# Mutations in an Fv Directed at Acyl Carrier Protein from Rathayibacter

Target, acyl carrier protein: MMTSATEIFSALVGRAGELLAEKGEAWATEDVPTIHTSLRDLRLDSMEQVELISDLEVQFRVEIDDHRMREARTVGDVCNAIAGETKNSDPVREDF

Starting design, VH and VL: VH: EVQLQQSGAELVKPGASVKLSCTASGFTSTKKIVHWVKQRPEKGLEWIGRILLRIGLTKYDPKFQDKATITADTSSNTAYLQLSSLTSEDTAVYYCAGNDAGDKDYWGQGTTLTVSS VL: DIQMTQSPASLSASVGETVTITCRASGNINKFLAWYQQKQGKSPQLLVYNANNLADGVPSRFSGSGSGTQYSLKINSLQPEDFGSYYCQHQGFSLTTFGGGTKLEIK

Predicted starting complex, target first:
């Protein structure tokens, strides 16, 4: 099993963009998420954030530790939480 | 042991509604997802939709949005599939399916629905 | 919407042979593809997830491969218990789509 940091980040941003598009929105070019983007700045409401995380957990077949989720503030924090549960992933790096 | 138990076979008349159930046991995750899948005789599998049990959030294949309603009762770990305005095209086996974290899916035994005058 | 084209629709083979079943997606599905086996009168069972990961308890004679729009399930050294129907499934976030299925029969 191989799950790269790039795959996790791309899936998160892709799915978040889909959820945003479902309500008729999109990020401006300068606002496309990076690993440093705050989860709040994705412009998803609390239900949409739960949907995003649940969809990622299903996709990568992991259950993110509840403590790590409560502590997560950024896109990178979520990506690292997923990577930590898949065991064979590199941590998400600054160059995202 | 993880199990999905589905309600028993149904024989119903055209135009009626039916509510099928799928009860999960043995899952260790609070983030369970239940999918519903239709299979007509001698036909392939069709995804109907899914529900996130924890919050009741649903998604449907557009073909089923006016036919199917998926709900859940978190106190009993049960998902439901309600099918309305039944026709002979709704005669099928209906499966529920889910997964825990890991390398395995779990499927119910299927519920046979027969729509006959 | 992603459409899945599975081929062949049916396949006859002998015990000991190697067979390959293919699925083509109408757009890039990024390896979010599963393979299921269904025996007559039984529920489907997961064989492969995320294109190339074997599900728990699946014999190593099964393997999945592919990327982008083209995916395959290979069964080496067919056994009598391998006969039945096989389905690919795109496991997308918004929609989940099954292929049309392949009926594998013993010769």
């Amino acid at each position: 099993m191989m799950t790269s940091a790039t795959e996790i980040f791309s899936a998160l941003v892709g799915r978040a963009g889909e959820l945003l598009a479902e309500k008729g929105e999109a990020w401006a070019t300068e606002d496309v998420p990076t690993i440093h983007t705050s989860l709040r700045d994705l412009r998803l409401d609390s239900m949409e954030q739960v949907e995003l995380i649940s969809d990622l957990e299903v996709q990568f077949r992991v259950e993110i530790d509840d403590h790590r989720m409560r502590e997560a503030r950024t896109v990178g924090d979520v990506c690292n939480a997923i990577a930590g549960e898949t065991k064979n992933s590199d941590p998400v790096r600054e160059d995202f | 042991e993880v199990q999905l138990q589905q309600s028993g076979a149904e024989l119903v008349k055209p135009g009626a509604s039916v509510k099928l159930s799928c009860t999960a046991s043995g899952f260790t995750s609070t983030k369970k997802i239940v999918h519903w899948v239709k299979q007509r005789p001698e036909k392939g599998l069709e995804w109907i939709g899914r529900i996130l049990l924890r919050i009741g959030l649903t998604k449907y294949d557009p073909k089923f949005q006016d036919k199917a309603t998926i709900t859940a009762d978190t106190s009993s770990n049960t998902a439901y599939l309600q099918l309305s305005s039944l026709t002979s095209e709704d005669t099928a086996v209906y499966y529920c399916a889910g997964n825990d974290a890991g390398d395995k899916d779990y499927w119910g035994q299927g519920t046979t629905l027969t729509v006959s005058s | 919407d992603i459409q899945m084209t599975q081929s062949p629709a049916s396949l006859s083979a002998s015990v000991g042979e190697t067979v390959t079943i293919t699925c083509r997606a109408s757009g890039n599905i990024n390896k979010f593809l599963a393979w299921y086996q269904q025996k007559q009168g039984k529920s489907p069972q997961l064989l492969v997830y995320n294109a190339n990961n074997l599900a728990d308890g699946v014999p190593s004679r099964f393997s999945g491969s592919g990327s982008g729009t083209q995916y395959s399930l290979k069964i080496n050294s067919l056994q009598p218990e391998d006969f039945g129907s096989y389905y690919c499934q795109h496991q997308g976030f918004s929609l989940t789509t099954f292929g049309g299925g392949t009926k594998l029969e013993i010769k």

No binding experiment stands behind this account: the structures and the effects on binding were all computed by models. Residues are numbered sequentially along each chain shown.

## Step 1: VH S29G/R54Y

The starting design was the first incumbent, the best design so far. S29, in CDR-H1, hydrogen-bonded to the target's E63, and R54, in CDR-H2, came only marginally near the target's V50. The mutations removed the first side chain and exchanged the second's positive charge for an aromatic ring.

The pair was worth a look because it was predicted to leave binding to the target about where it was. The incumbent was kept. G29 retained only a slight contact with E63, and Y54 had no lasting contact. VH T30 now hydrogen-bonded to E63, which may have compensated for the lost serine.

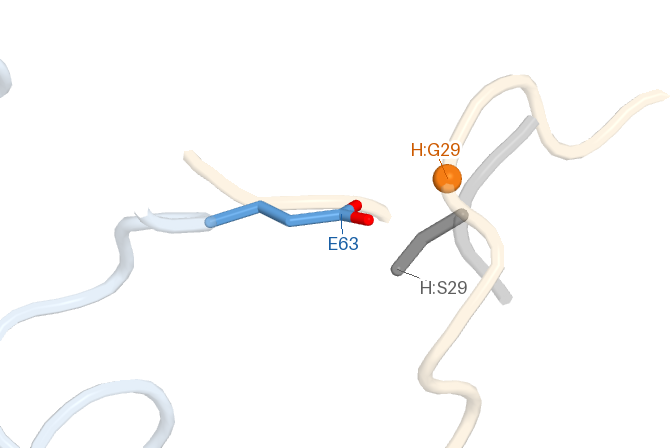
Close-up of VH S29G beside the target's E63, with the old side chain in gray, the new one in orange and the target in blue. Throughout, dashed lines are the polar contacts of just the one model drawn; the discussion ignores those that don't recur across predictions.

## Step 2: VH L57S

L57, in CDR-H2, packed against the target's E51, a helix residue. Serine is smaller and polar.

For the L57S variant, predicted affinity for the target stayed level with the incumbent, which was retained. S57 hydrogen-bonded to E51, while VH I55 also packed on E51 and VL F93 reached the target's A11. A polar contact probably stood in for a greasy one, as a serine hydroxyl can pair with a carboxylate.

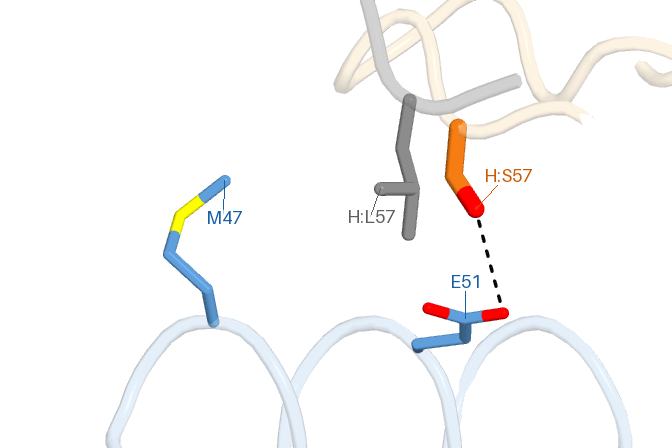
Close-up of VH L57S, with the target's M47 and E51.

## Step 3: VH S29P/K104F

This step returned to S29 and its hydrogen bond to the target's E63. It also changed K104, in CDR-H3, which had a weak contact with the target's R61. Proline is rigid, and phenylalanine replaces a charged chain with an aromatic one.

Introducing S29P/K104F was predicted to lower binding to the target by a large margin, so the incumbent stayed. The model gave no reliable placement for the variant, leaving no new contacts to interpret. Proline's restriction of the CDR-H1 backbone may have contributed, but the two mutations were not separated.

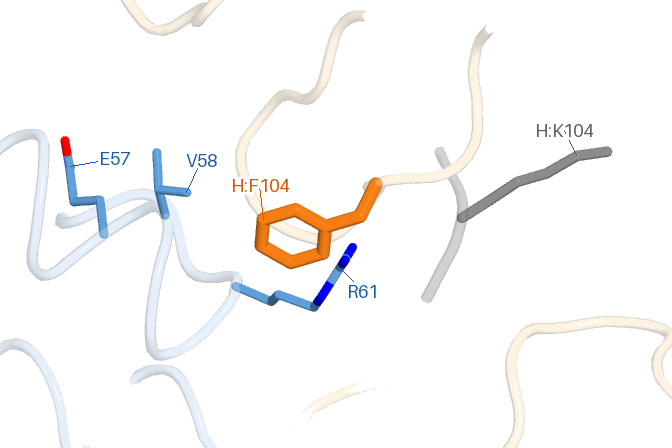
Close-up of VH K104F, laid onto the earlier design's pose, with the target's E57, V58 and R61.

## Step 4: VH S29D/I55N

S29 again started with its hydrogen bond to the target's E63. I55, in CDR-H2, packed on the target's V50. The mutations put an acid at the first position and a polar amide at the second.

The variant was worth a look because it was predicted to impair binding to the target severely. The incumbent was unchanged. No trustworthy bound arrangement emerged, so the fate of either contact is unknown. One plausible factor is charge: D29 would sit near the acidic E63. Asparagine's poorer match to V50 could equally have mattered.

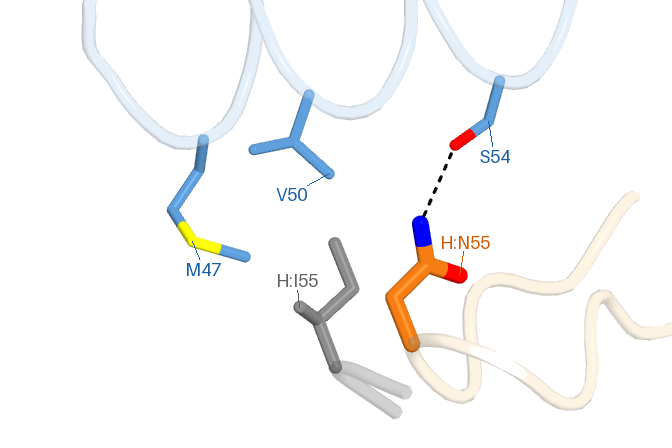
Close-up of VH I55N, with the target's M47, V50 and S54.

## Step 5: VH K31R, VL Q91R

VH K31, in CDR-H1, packed on the target's E57 and formed a salt bridge with it. VL Q91, in CDR-L3, lay at the edge of contact with the target's Q59 and R61. Arginine kept the positive charge at the first position and introduced one at the second.

For the K31R/Q91R variant, predicted affinity for the target fell far below the incumbent's, and the incumbent was kept. The modelled complex was too uncertain to show replacement contacts. The new charge at VL 91 may have been unwelcome near the target's R61, although K31R was not tested alone.

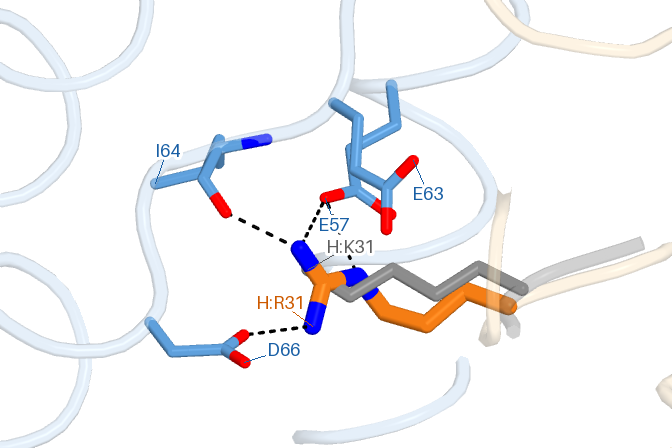
Close-up of VH K31R, with the target's E57, E63, I64 and D66.

## Step 6: VL N53S/S94F

N53, in CDR-L2, made a passing contact with the target's M1. S94, in CDR-L3, hydrogen-bonded to the target's R15. The first mutation shortened a polar side chain; the second replaced a small polar one with a large aromatic ring.

Introducing N53S/S94F was predicted to lower binding to the target greatly. The incumbent remained in place. The prediction did not settle on a usable pose, so no contacts could be assigned to S53 or F94. The bulk of phenylalanine where serine had fitted is a likely, though unisolated, cause.

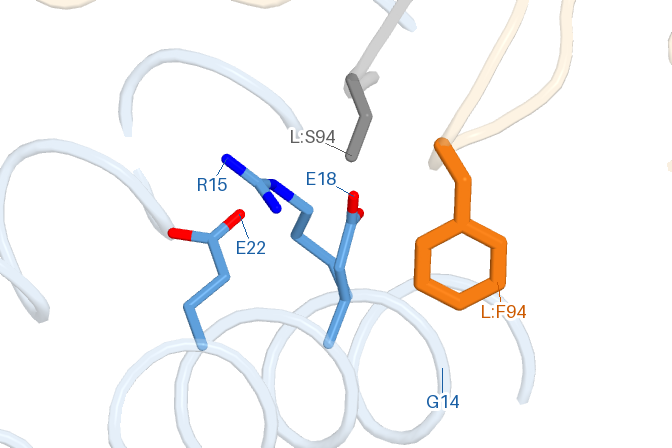
Close-up of VL S94F, with the target's G14, R15, E18 and E22.

## Step 7: VH L57Y, VL S94Y

VH L57 packed on the target's E51, and VL S94 hydrogen-bonded to the target's R15. Both positions received tyrosine, which is large and aromatic but also carries a hydroxyl.

The variant was worth a look because it was predicted to impair binding to the target by a wide margin, leaving the incumbent in place. Again, the binding geometry was unresolved. Size at VL 94 may have been a problem here too, since tyrosine offers a polar group but is much bulkier than serine. The contribution of L57Y cannot be separated.

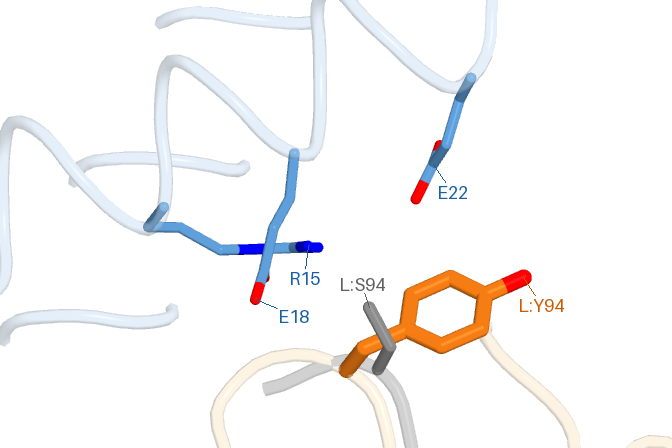
Close-up of VL S94Y, with the target's R15, E18 and E22.

## Step 8: VH K31Y

K31 packed on the target's E57 and held a salt bridge with it. Tyrosine removed the positive charge from this CDR-H1 position.

For the K31Y variant, predicted affinity for the target rose relative to the incumbent. K31Y was carried forward. Y31 itself made no stable contact with the target. Instead, the neighboring VH K32 packed on E57 and E63 and formed a salt bridge with E57, while the salt bridge from VH R50 to the target's E51 disappeared. The adjacent lysine probably preserved the charge pairing with E57, though this alone does not explain a gain.

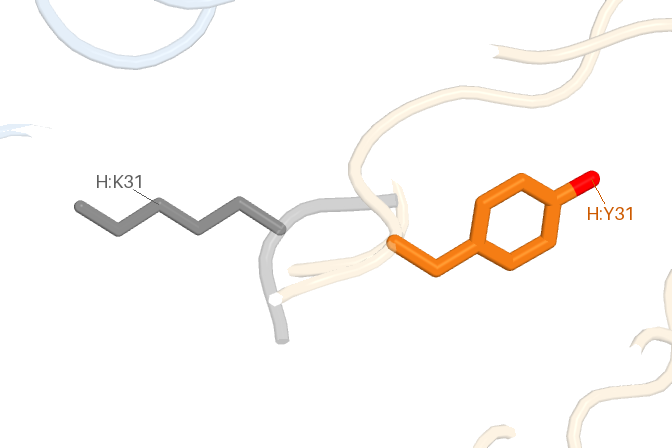
Close-up of VH K31Y, with the old binder laid onto the new pose and no target residue close enough to be drawn.

## Step 9: VL F32N

F32, in CDR-L1, packed on the target's Q59. Asparagine is smaller and polar, with no aromatic ring.

Introducing F32N was predicted to lower binding to the target sharply, so the K31Y design remained the incumbent. N32 hydrogen-bonded to Q59, but the backbone hydrogen bond from VH K104 to the target's R61 was lost. The new polar contact apparently did not make up for the missing aromatic surface.

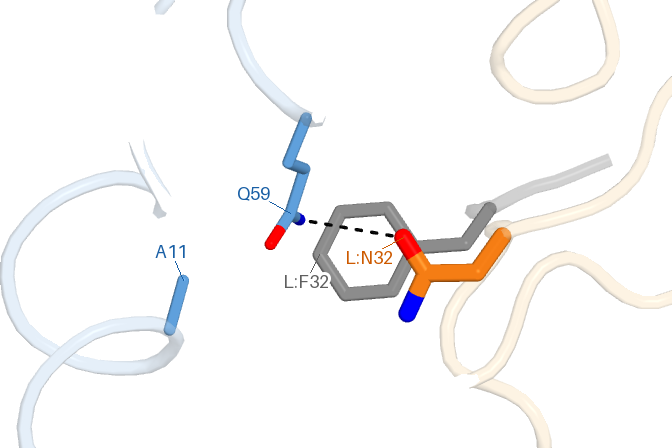
Close-up of VL F32N, with the target's A11 and Q59.

## Step 10: VH L57S, VL F32W

VH L57 packed on the target's E51, and VL F32 packed on the target's Q59. This combination brought back the serine from step 2 and enlarged the aromatic side chain in CDR-L1.

The variant was worth a look because it was predicted to impair binding to the target strongly. The incumbent was retained. S57 hydrogen-bonded to E51, and W32 packed on Q59 and F60, but the pose moved. VH K32 no longer packed on the target's E63, and the VL N50 side chain lost its hydrogen bond to the backbone of Q59. Fitting the larger indole ring may have required that movement, but the pair does not assign the cause.

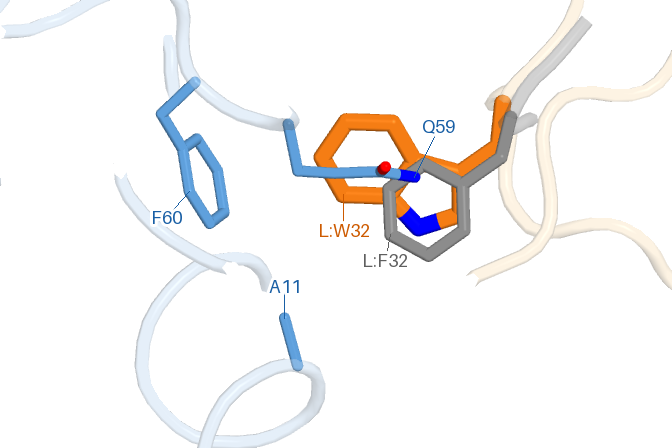
Close-up of VL F32W, with the target's A11, Q59 and F60.

## Step 11: VH D100S, VL K31N

VH D100, in CDR-H3, made no steady contact with the target. VL K31, in CDR-L1, had only a fringe contact with the target's E7. Both mutations replaced a charged side chain with a neutral one.

For the D100S/K31N variant, predicted affinity for the target fell far below the incumbent's, which was kept. Neither new side chain made a steady contact. The pose shifted, and backbone hydrogen bonds from VH G102 and K104 to the target's R61 were lost. Those losses accompany the decline, but the contacts do not show which mutation caused it.

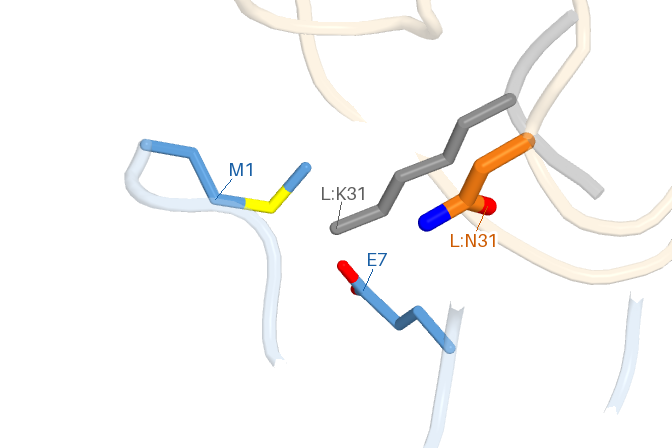
Close-up of VL K31N, with the target's M1 and E7.

## Step 12: VH I33F, VL F32W

VH I33, in CDR-H1, packed on the target's V58, and VL F32 packed on Q59. Both positions received a larger aromatic side chain.

Introducing I33F/F32W was predicted to leave binding to the target roughly intact. The incumbent did not change. F33 packed on the target's S54, D55 and V58, while W32 packed on Q59 and F60. VH R50 formed a salt bridge with E51, VH L52 packed on E51, and VH N99 packed on V58. Against that, VH K32 lost its packing on E63, I55 its packing on E51, and K104 its backbone hydrogen bond to R61. Gains and losses may have offset one another.

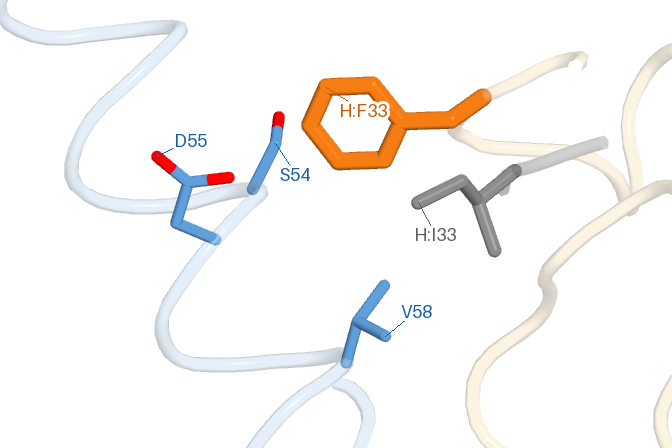
Close-up of VH I33F, with the target's S54, D55 and V58.

## Step 13: VH L57S/N99L

L57 packed on the target's E51. N99, in CDR-H3, touched the target's V58 and R61 only lightly. Leucine made the latter position hydrophobic.

The variant was worth a look because it was predicted to impair binding to the target, by a clear but not extreme amount. The incumbent was kept. S57 hydrogen-bonded to E51, and L99 kept only a faint contact with R61. VL F32 gained packing on F60, but VH K32 no longer packed on E57, and VH G102 and K104 lost their backbone hydrogen bonds to R61. Leucine's lack of polar groups may have suited this spot poorly; the shared changes prevent a firm assignment.

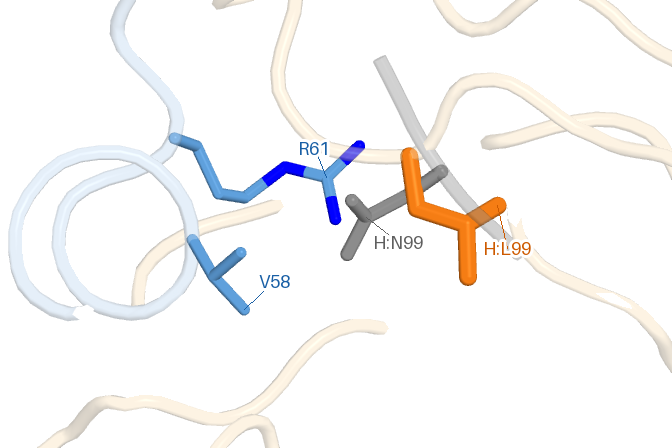
Close-up of VH N99L, with the target's V58 and R61.

## Step 14: VL F32W/F93V

F32 packed on the target's Q59. F93, in CDR-L3, packed on the target's R15, D55, L56 and Q59. One aromatic side chain was enlarged and the other replaced by a compact aliphatic one.

For the F32W/F93V variant, predicted affinity for the target rose above the incumbent's, and both mutations were carried forward. The pose shifted: W32 covered A11, R15, D55, L56 and Q59, while V93 packed on R15, E18, L19 and E22. VH R50 regained a salt bridge with E51, and VL K31 formed one with E7. The smaller valine may have made room for tryptophan to take over much of F93's former contact area.

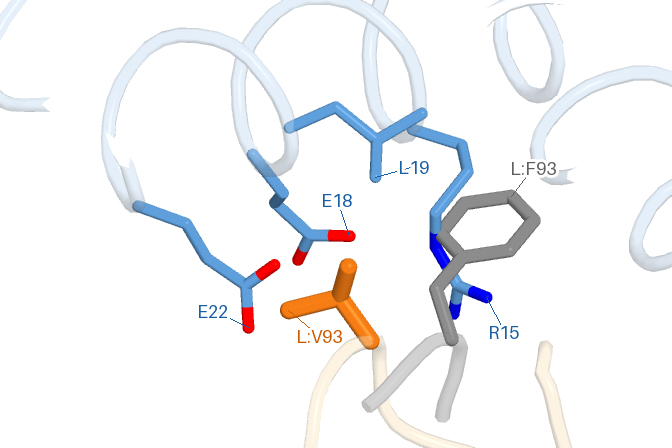
Close-up of VL F93V, with the old binder laid onto the new pose and the target's R15, E18, L19 and E22.

## Step 15: VL V93F

V93 packed on the target's R15, E18, L19 and E22. This mutation restored phenylalanine while W32 remained, testing position 93 alone in the new background.

Introducing V93F was predicted to lower binding to the target by a large amount, and the incumbent stayed. F93 returned to R15, D55, L56 and Q59. W32 lost its packing on R15, and VL K31 lost both its salt bridge with E7 and its backbone hydrogen bond to Q59. Two bulky aromatic side chains probably competed for the same part of the target.

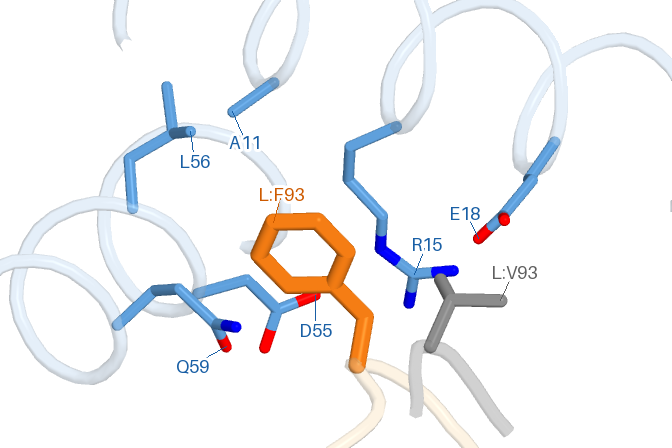
Close-up of VL V93F, with the old binder laid onto the new pose and the target's A11, R15, E18, D55, L56 and Q59.

## Step 16: VH I33F/D100S

I33 packed on the target's S54, and D100 had no steady contact. The mutations enlarged a hydrophobic side chain in CDR-H1 and removed a negative charge from CDR-H3.

The variant was worth a look because it was predicted to improve binding to the target. It became the incumbent. F33 packed on S54, D55 and V58, while S100 only grazed V58. VH K32 packed on V58 and formed a salt bridge with E63, and VH A101 gained a backbone-to-backbone hydrogen bond with V62. Phenylalanine's larger surface fits the broader packing, but the benefit cannot be divided between the mutations.

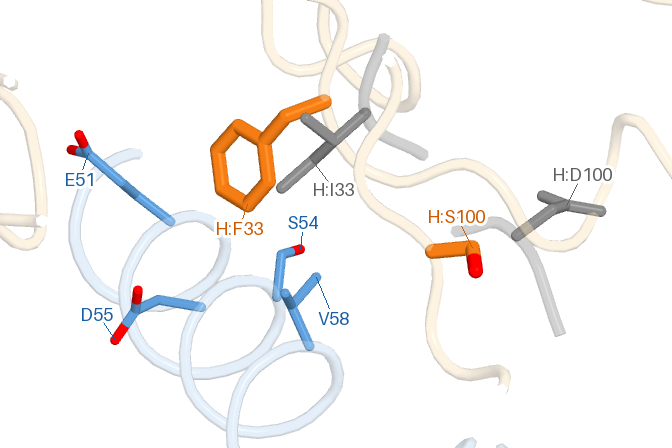
Close-up of VH I33F/D100S, with the target's E51, S54, D55 and V58.

## Step 17: VH A101G, VL V93Q

VH A101, in CDR-H3, packed on the target's V62 and E63 and shared a backbone-to-backbone hydrogen bond with V62. VL V93 packed on R15, E18 and L19. Glycine removed the alanine side chain, and glutamine made position 93 polar.

For the A101G/V93Q variant, predicted affinity for the target fell plainly below the incumbent's, so neither mutation was retained. G101 kept the backbone bond but lost the packing. Q93 packed on and hydrogen-bonded to E18, without the contacts to R15 and L19, and VH K32 lost its salt bridge with E63. Reduced nonpolar contact is a reasonable explanation, shared between two mutations.

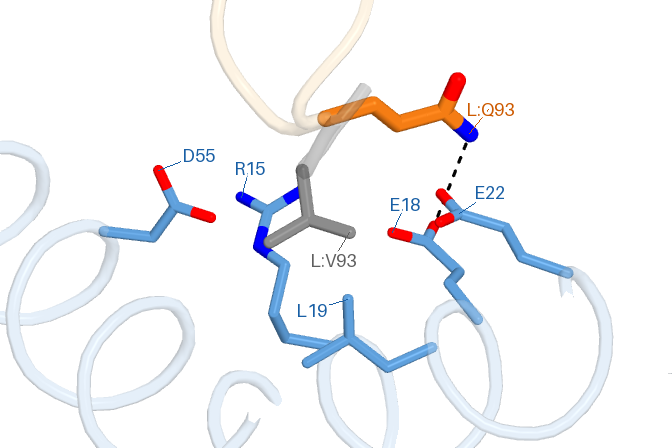
Close-up of VL V93Q, with the target's R15, E18, L19, E22 and D55.

## Final Design

The last incumbent, and the overall best, carried VH K31Y/I33F/D100S and VL F32W/F93V. Its predicted binding was far better than that of the starting design.

Final design, VH and VL: VH: EVQLQQSGAELVKPGASVKLSCTASGFTSTYKFVHWVKQRPEKGLEWIGRILLRIGLTKYDPKFQDKATITADTSSNTAYLQLSSLTSEDTAVYYCAGNSAGDKDYWGQGTTLTVSS VL: DIQMTQSPASLSASVGETVTITCRASGNINKWLAWYQQKQGKSPQLLVYNANNLADGVPSRFSGSGSGTQYSLKINSLQPEDFGSYYCQHQGVSLTTFGGGTKLEIK

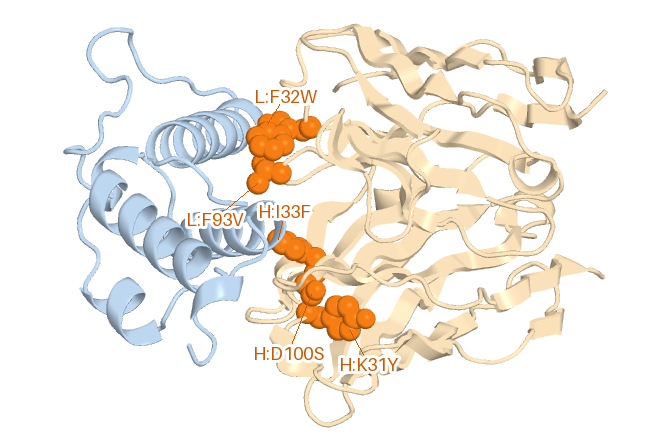
The whole final complex, with the target in pale blue, the binder in pale orange and the side chains that differ from the start as orange spheres.

## What This Target Wants from a Binder

The predictions favor a binder that matches the target's acidic helical surface with positive charge. In the final model, VH K32 pairs with E57 and E63, R50 with E51, and K59 with E22 and E51. VH D105 supplies the opposite charge for R61. These four binder residues were never mutated, so their importance is inferred from contacts. K31Y suggests that lysine is not needed at VH 31 when K32 can serve E57.

Between those charges, the predictions favor hydrophobic side chains. Phenylalanine at VH 33 covers S54, D55 and V58, although its benefit was never isolated. Isoleucine at VH 55 packs on M47 and V50; asparagine there failed only alongside S29D. At VH 57, leucine and serine were equivalent in the starting design, but serine's later pairings fared worse.

The light chain offers the clearest lesson about fit. VL 32 favors an aromatic side chain over asparagine, and tryptophan worked best with a small, nonpolar valine at VL 93. Restoring phenylalanine at 93 beside W32 was strongly unfavorable. Glutamine at 93 also looked unfavorable, but it was tested with A101G. Serine at VL 94 is the safer choice, since both bulky aromatic replacements accompanied large predicted losses.

What to avoid, with the caution due to paired tests, is proline or an added acid at VH 29, extra positive charge at VL 91 near R61, and leucine at VH 99. More broadly, a new hydrogen bond is no guarantee of stronger predicted binding: F32N gained one and still lost heavily.